Designing a small helical binder for canine VSTM1

The target is the dog protein V-set and transmembrane domain containing 1 (VSTM1), and the binder is a 69-residue miniprotein with two helices.

Target sequence: MLTEFLSLLCLGLSLGFEDEKKNEMLPKPTLSALPSNMVEHRGNVSLRCQSHFQNVTFMLGKLQDSGYRQEQRSTGHEAEFLLTHLEPKDAGMYFCAYKTMVSQEWSESEHLWLQVKDNDDGRGAPAAKK

Starting binder: SPEPDFSLIFSLEELLFFANALQVGMYYIERRLKRSKSEEERRRLREIYRKHRFYWKALNRGIERVENQ

Computed backbone of the complex, before any changes:
């Protein structure tokens, strides 16, 4: 039983070794914004990352902000990252990724543009003011 | 044949590891099946996939047993 199980596992994973020589990667996850990628001033949004595989580690990152990172382990196919009280400085390009237990590399999503409204009068003031 | 109870052999961490590994293996088999032109190869791949799925289900039930304790 254990010998057959281990042999079978190795056989399945070995198929991926040849695919790596052909630069074939694990499928990218999908990142979506709920309810919308346009968020009201100080509003909330849930960023949902969905993968082909269960029982993976998910991460959420932001382009040009290498210090921005959130991680979640999930027993299912998805993780939700709740972002709250958003300000215009929180807008930008987000991405998510997952890592399986057998791979040391993250598979990354396409980028999602998150927008945050500036203020109630509708005028677009630059967020760089102190 | 009867389904093994992997929760008697593996820790929760090991159950999760092997379940994930089998799922990845099933993905690789599916990808190979899509491009295979040999009926003999497809038959072998389907059998290997069936066995992967059998053990994957057993591992998931083992995870459930541990989590319900």
């Amino acid at each position: 039983m254990l010998t057959e199980f281990l042999s079978l596992l190795c056989l399945g994973l070995s198929l991926g070794f040849e695919d790596e020589k052909k630069n074939e990667m694990l499928p990218k996850p999908t990142l979506s914004a709920l309810p919308s990628n346009m968020v009201e001033h100080r509003g909330n949004v849930s960023l949902r990352c969905q993968s082909h595989f269960q029982n993976v580690t998910f991460m959420l990152g932001k382009l040009q902000d290498s210090g921005y990172r959130q991680e979640q382990r999930s027993t299912g196919h998805e993780a939700e990252f709740l972002l709250t009280h958003l300000e215009p400085k929180d807008a930008g390009m987000y991405f998510c990724a997952y890592k399986t237990m057998v791979s040391q590399e993250w598979s990354e999503s396409e980028h999602l543009w998150l927008q945050v409204k500036d203020n109630d009068d509708g005028r677009g003031a630059p967020a760089a003011k102190k | 044949s009867p389904e093994p109870d992997f929760s008697l052999i593996f820790s929760l961490e090991e159950l999760l590891f092997f379940a994930n590994a089998l799922q990845v293996g099933m993905y690789y088999i599916e990808r190979r099946l899509k491009r295979s032109k040999s009926e003999e190869e497809r038959r072998r791949l389907r059998e290997i996939y069936r066995k992967h799925r059998f053990y994957w289900k057993a591992l998931n039930r083992g995870i459930e047993r541990v989590e319900n304790q």

The site includes a target helix bearing greasy Phe5, Leu8, Leu9 and Leu15, an acidic stretch at Glu18, Asp19 and Glu24, and loops around Phe53 and Met101.

All structures and binding effects here come from computer prediction, with nothing measured in a lab. Each trial mutates the running best, initially the starting binder, and is compared with it.

Trial 1. L16K and Y28L replace a leucine touching the target's Asn55 and a tyrosine spread across its Leu13, Leu15, Gly16 and Leu26. Does binding drop? Prediction: no, it climbs, and both mutations carry forward. Lys16 still meets Asn55, while Leu28 keeps only Leu15. Elsewhere, the binder's Lys51 gains a salt bridge to the target's Glu4. Lysine may suit polar surroundings better, or leucine may fit more easily than a ring, but neither is tested alone.

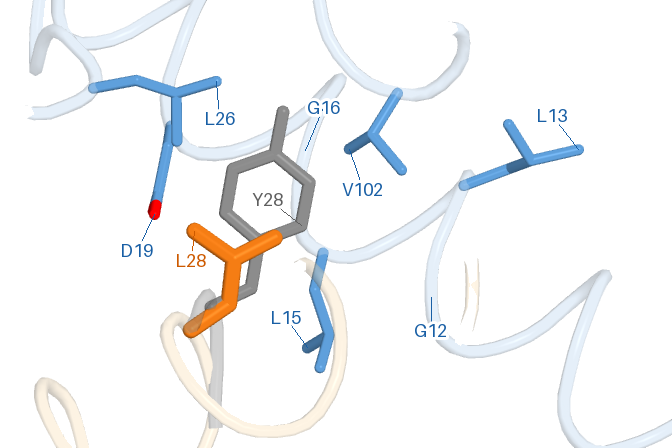
Y28L near the target's Leu13, Leu15, Gly16 and Leu26, with the old side chain gray, the new one orange and target residues blue. These views use one predicted model apiece and draw its polar contacts as dashes; some don't hold up in repeat predictions, and the text doesn't count them.

Trial 2. The binder's Phe6 rests on the target's Phe5, and its Tyr55 lies against the target helix, hydrogen-bonding to Glu4 and the Met1 backbone. Do F6Y and Y55F weaken binding? Prediction: yes, sharply. Tyr6 merely grazes Met1. Phe55 still touches Phe5 and Leu8 but has no hydroxyl to make those hydrogen bonds, and the binder's Lys51 loses its salt bridge. Either mutation could be responsible.

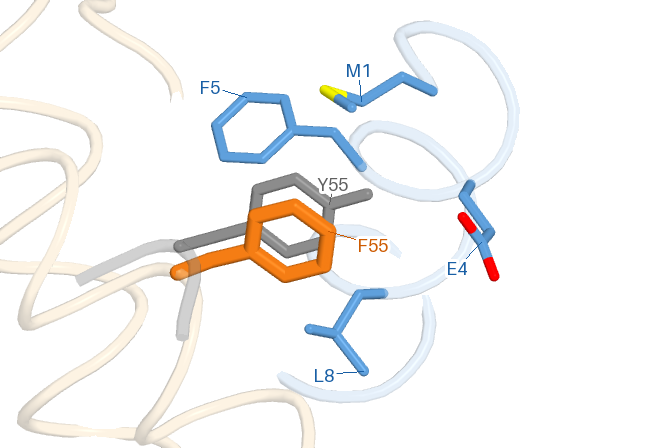
Y55F beside the target's Met1, Glu4, Phe5 and Leu8.

Trial 3. E13Y, A19S and Q23Y change a glutamate paired with the target's Arg73, an alanine skimming its Asn55, and a glutamine that touches its Phe53 and hydrogen-bonds to its Gln54 backbone. Does this variant bind less well than the running best? Prediction: yes, far less well. The binder cannot be placed reliably, so there are no new contacts to explain the loss.

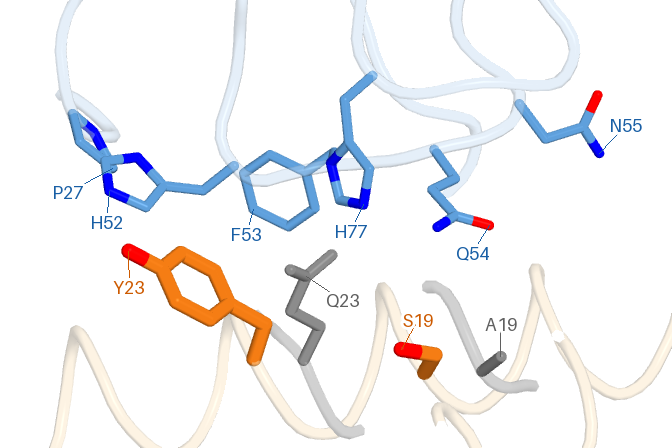
Q23Y and A19S near the target's Phe53, Gln54 and Asn55.

Trial 4. W56I replaces a tryptophan that only brushes the target's Gln54. Good idea or bad idea for binding? Prediction: bad idea, binding drops. Ile56 makes no lasting target contact, and the binder's Gln23 stops leaning on the target's Phe53. The large ring may support neighboring interface residues despite touching little itself.

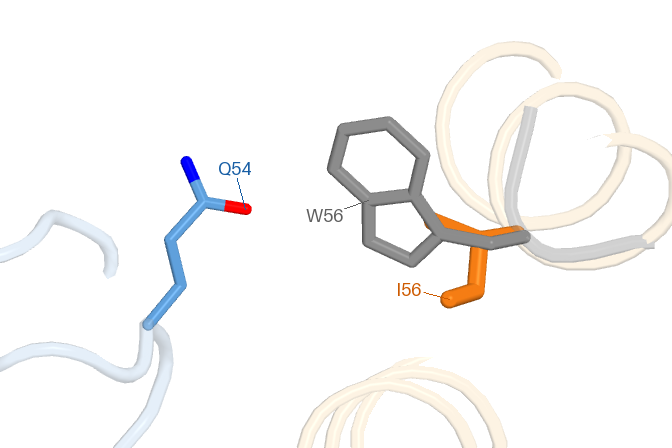
W56I near the target's Gln54.

Trial 5. E13D, F17W and V24A alter the partner of the target's Arg73, a ring on its Met101, and a valine nestled among its Leu26, Phe53, Thr100 and Val102. What's the effect on binding? Prediction: negative. Asp13 loses the salt bridge, Trp17 reaches both Arg73 and Met101, and Ala24 gives up Leu26 and Val102. Alanine may underfill this hydrophobic pocket, though the three effects are entangled.

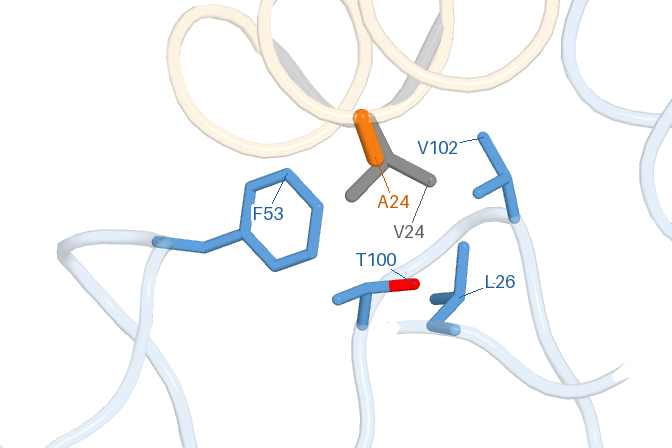
V24A among the target's Leu26, Phe53, Thr100 and Val102.

Trial 6. The binder's Phe18 covers the target's Phe5 and Leu9, while its Asn20 touches the target's Thr100 and hydrogen-bonds to the Gln54 backbone. Judge F18Y with N20H: does binding fall? Prediction: yes, steeply. Tyr18 keeps the same partners, His20 trades its own for Phe53, and the binder's Val24 loses much of its pocket. Histidine may crowd the loops, or the added hydroxyl may suit its greasy neighbors poorly.

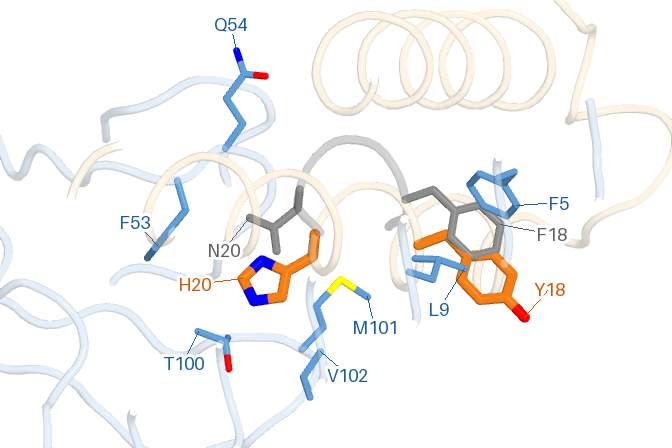
N20H and F18Y with the target's Phe5, Leu9, Phe53, Gln54 and Thr100.

Trial 7. E13I and R35E replace residues that form salt bridges, Glu13 with the target's Arg73 and Arg35 with its Asp19 and Glu24. Do they weaken binding? Prediction: no, it looks about the same, and the running best stays. Ile13 finds no stable partner, and Glu35 sits near the like-charged Glu24. These bridges seem dispensable, perhaps because water competes for the charges.

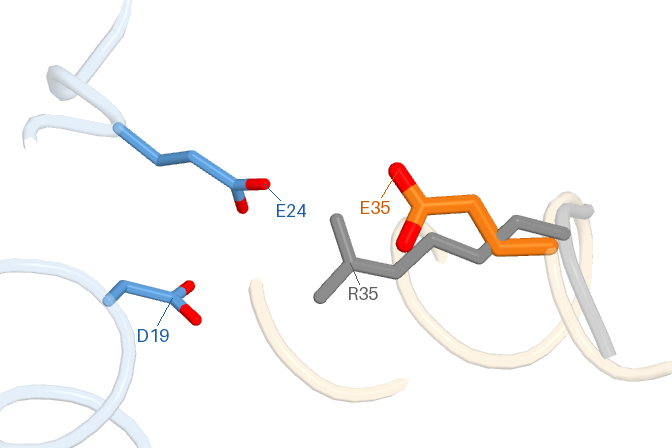
R35E near the target's Asp19 and Glu24.

Trial 8. F10T, K51R and L59S change two residues resting on the target's Phe5, plus the lysine that touches its Leu8 and pairs with its Glu4. Is binding poorer than in the running best? Prediction: yes, much poorer. Thr10 and Ser59 fall out of contact, and Arg51 keeps Leu8 but loses the salt bridge. Small polar side chains probably leave Phe5 less well covered, and the lost bridge may add to the cost.

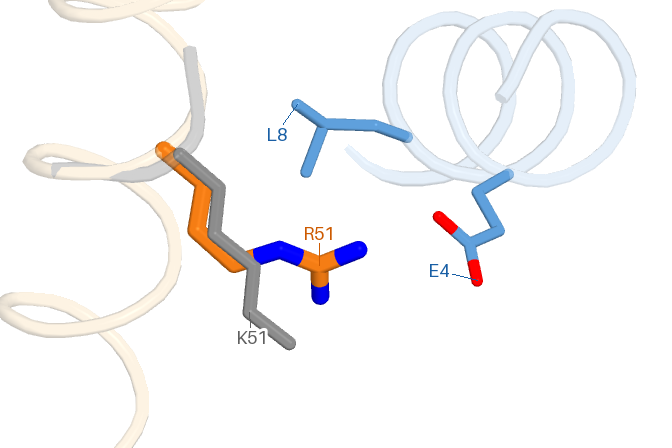
K51R beside the target's Glu4 and Leu8.

Trial 9. The binder's Leu28 touches the target's Leu15, Arg31 holds the target's Asp19 and Met25 backbone, and Tyr55 hydrogen-bonds to the target's Met1 and Glu4. Are L28I, R31Y and Y55F a good idea for binding? Prediction: a bad one, with a large drop. Ile28 adds Gly16, but Tyr31 only rests on Met25, and Phe55 stays in place without hydrogen bonds. The missing polar links are a plausible cause.

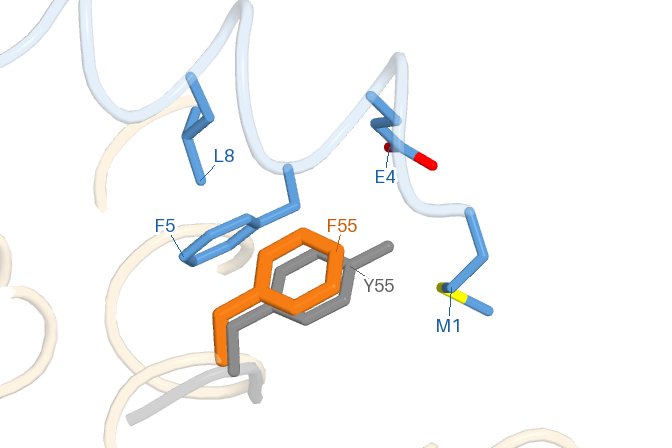
Y55F against the target's Met1, Glu4, Phe5 and Leu8.

Trial 10. Q23R and V24M change the glutamine bonded to the target's Gln54 backbone and the valine in the pocket beside its Phe53. What's the effect on binding? Prediction: negative, and strongly so. Arg23 bonds to the backbone of the target's His52 instead, while Met24 loses Thr100 and Val102. Longer side chains may not seat properly against these loops.

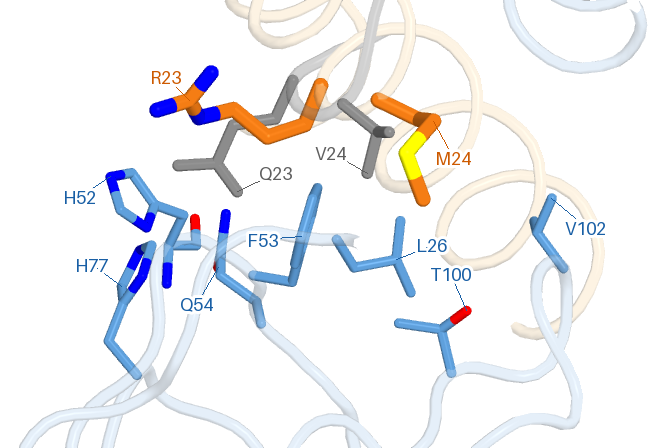
V24M and Q23R near the target's His52, Phe53, Gln54, Thr100 and Val102.

Trial 11. E13Y and R31K replace the glutamate paired with the target's Arg73 and the arginine holding its Asp19 and Met25 backbone. Does binding drop in this variant? Prediction: yes, a long way. Tyr13 settles on Met101, and Lys31 only skims Glu24 and Met25. Since position 13 loses its bridge harmlessly in trial 7, suspicion falls on lysine, which lacks arginine's broad hydrogen-bonding tip. Tyrosine's bulk could also contribute.

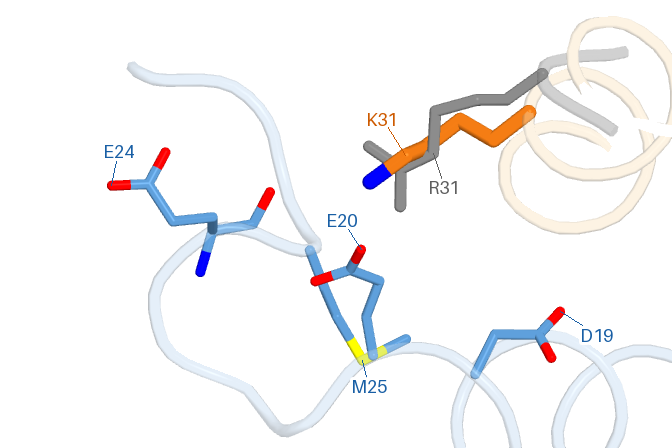
R31K near the target's Asp19, Glu24 and Met25.

Trial 12. A21M, L28Q and Y55L alter an alanine grazing the target's Leu9 and Val102, the leucine on its Leu15, and the tyrosine spanning its Met1, Glu4, Phe5 and Leu8. Do they weaken binding? Prediction: yes, severely. No trustworthy arrangement of the complex emerges, so contacts cannot say which mutation is to blame.

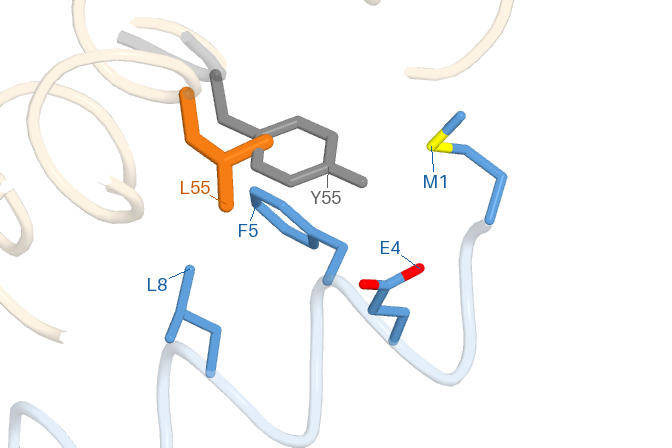
Y55L with the target's Met1, Glu4, Phe5 and Leu8.

Trial 13. The binder's Lys16, Gln23 and Leu59 meet the target at Asn55, at Phe53 and Gln54, and at Phe5, respectively. With K16Q, Q23E and L59F, does it bind less well than the running best? Prediction: yes, less well. All three keep their partners, but the binder's Phe6 and Phe10 slip off the target's Phe5. The bulkier Phe59 may displace them, though the shift toward negative charge could matter too.

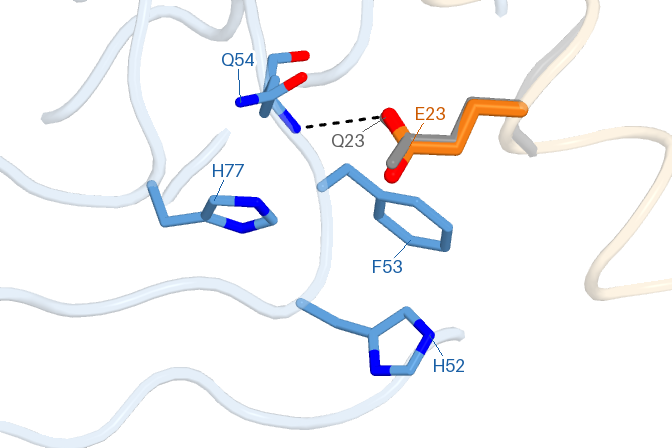
Q23E beside the target's Phe53 and Gln54.

Trial 14. L28V, I48Y and L59M change residues lying on the target's Leu15, Leu11 and Phe5, respectively. Good idea or bad for binding? Prediction: neither, really. Binding holds steady, and the running best is kept. Each replacement retains its partner, and Val28 adds Gly16. These positions seem to allow some variety in hydrophobic shape.

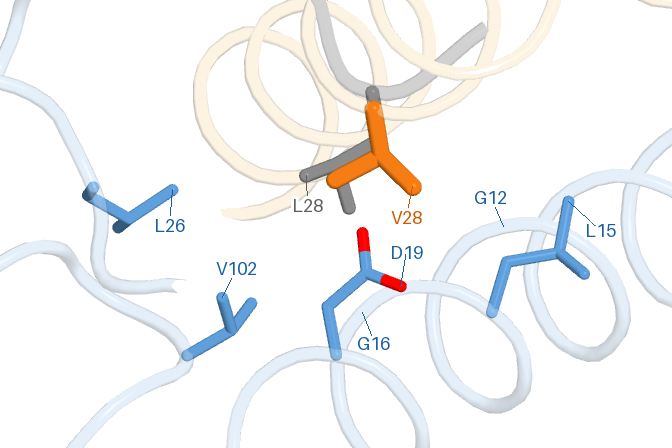
L28V near the target's Leu15 and Gly16.

Trial 15. L22F replaces a leucine that sits against the target's Phe5 and Leu9. What does it do to binding? Prediction: positive, and this becomes the running best. Phe22 keeps both partners and also reaches Leu8, although the binder's Tyr55 loses its hydrogen bond to the target's Met1. The broader ring probably fills this greasy helix face more completely.

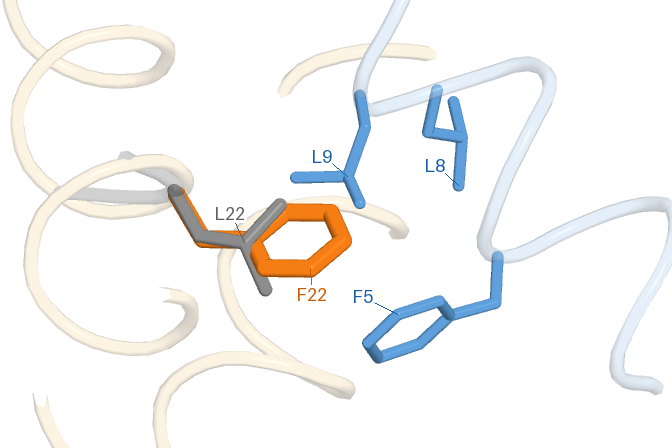
L22F against the target's Phe5, Leu8 and Leu9.

Trial 16. The binder's Ile9 and Glu67 have no regular target partners, while its Asn20 now hydrogen-bonds to the backbone of the target's Gln54 and Met101. Judge I9L, N20S and E67R: does binding drop? Prediction: no, it climbs, and all three carry forward. Leu9 stays out of contact, Ser20 rests on Met101, and Arg67 reaches Thr75. The binder's Lys16 and Phe17 also gain the target's Met101 and Val102, respectively. Serine's smaller size may let the loop settle closer, but the credit cannot be divided.

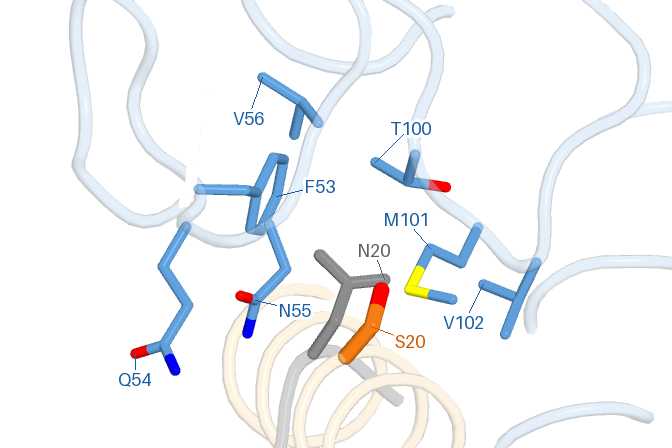
N20S near the target's Gln54, Thr100, Met101 and Val102.

Trial 17. S20A and L28I replace the serine on the target's Met101 and the leucine on its Leu15. Do they weaken binding? Prediction: yes, they do. Ala20 makes only glancing contact with Met101 and Val102, while Ile28 keeps Leu15. The looser fit at position 20 may be the cause, though isoleucine could also cost something.

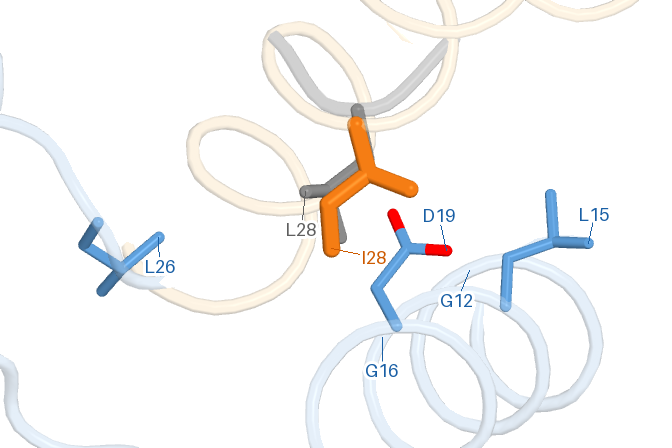
L28I near the target's Leu15 and Gly16.

The overall best comes from trial 16 and carries I9L, L16K, N20S, L22F, Y28L and E67R. It is predicted to bind far better than the starting design, with a confidently modelled interface.

Final binder: SPEPDFSLLFSLEELKFFASAFQVGMYLIERRLKRSKSEEERRRLREIYRKHRFYWKALNRGIERVRNQ

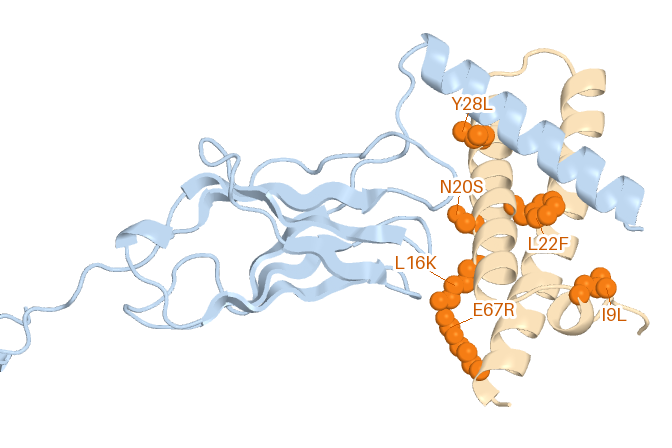
The final complex, with the target pale blue, the binder pale orange and side chains that differ from the start as orange spheres.

So what does this target want? The predictions favor generous hydrophobic cover for its Phe5, Leu8 and Leu9, supplied by binder phenylalanines at 6, 10, 18 and 22, with leucine or methionine at 59. Phe22 is the only gain traced to a single mutation. Alongside, they favor the binder's Tyr55 and Lys51 as polar partners for the target's Glu4.

Against the target's loops, they favor a compact valine at binder position 24, glutamine at 23, a small serine at 20 and lysine at 16, with tryptophan retained at 56. Leucine or valine at 28 suits the target's Leu15, and arginine at 31 links its Asp19 and Met25. The salt bridges from binder positions 13 and 35 look optional.

Most of these preferences come from combined mutations and remain inferences. With that caution, the predictions argue against small polar residues around the target's Phe5, against resizing the binder's Val24, and against giving up its Tyr55 hydroxyl, Arg31 or Trp56.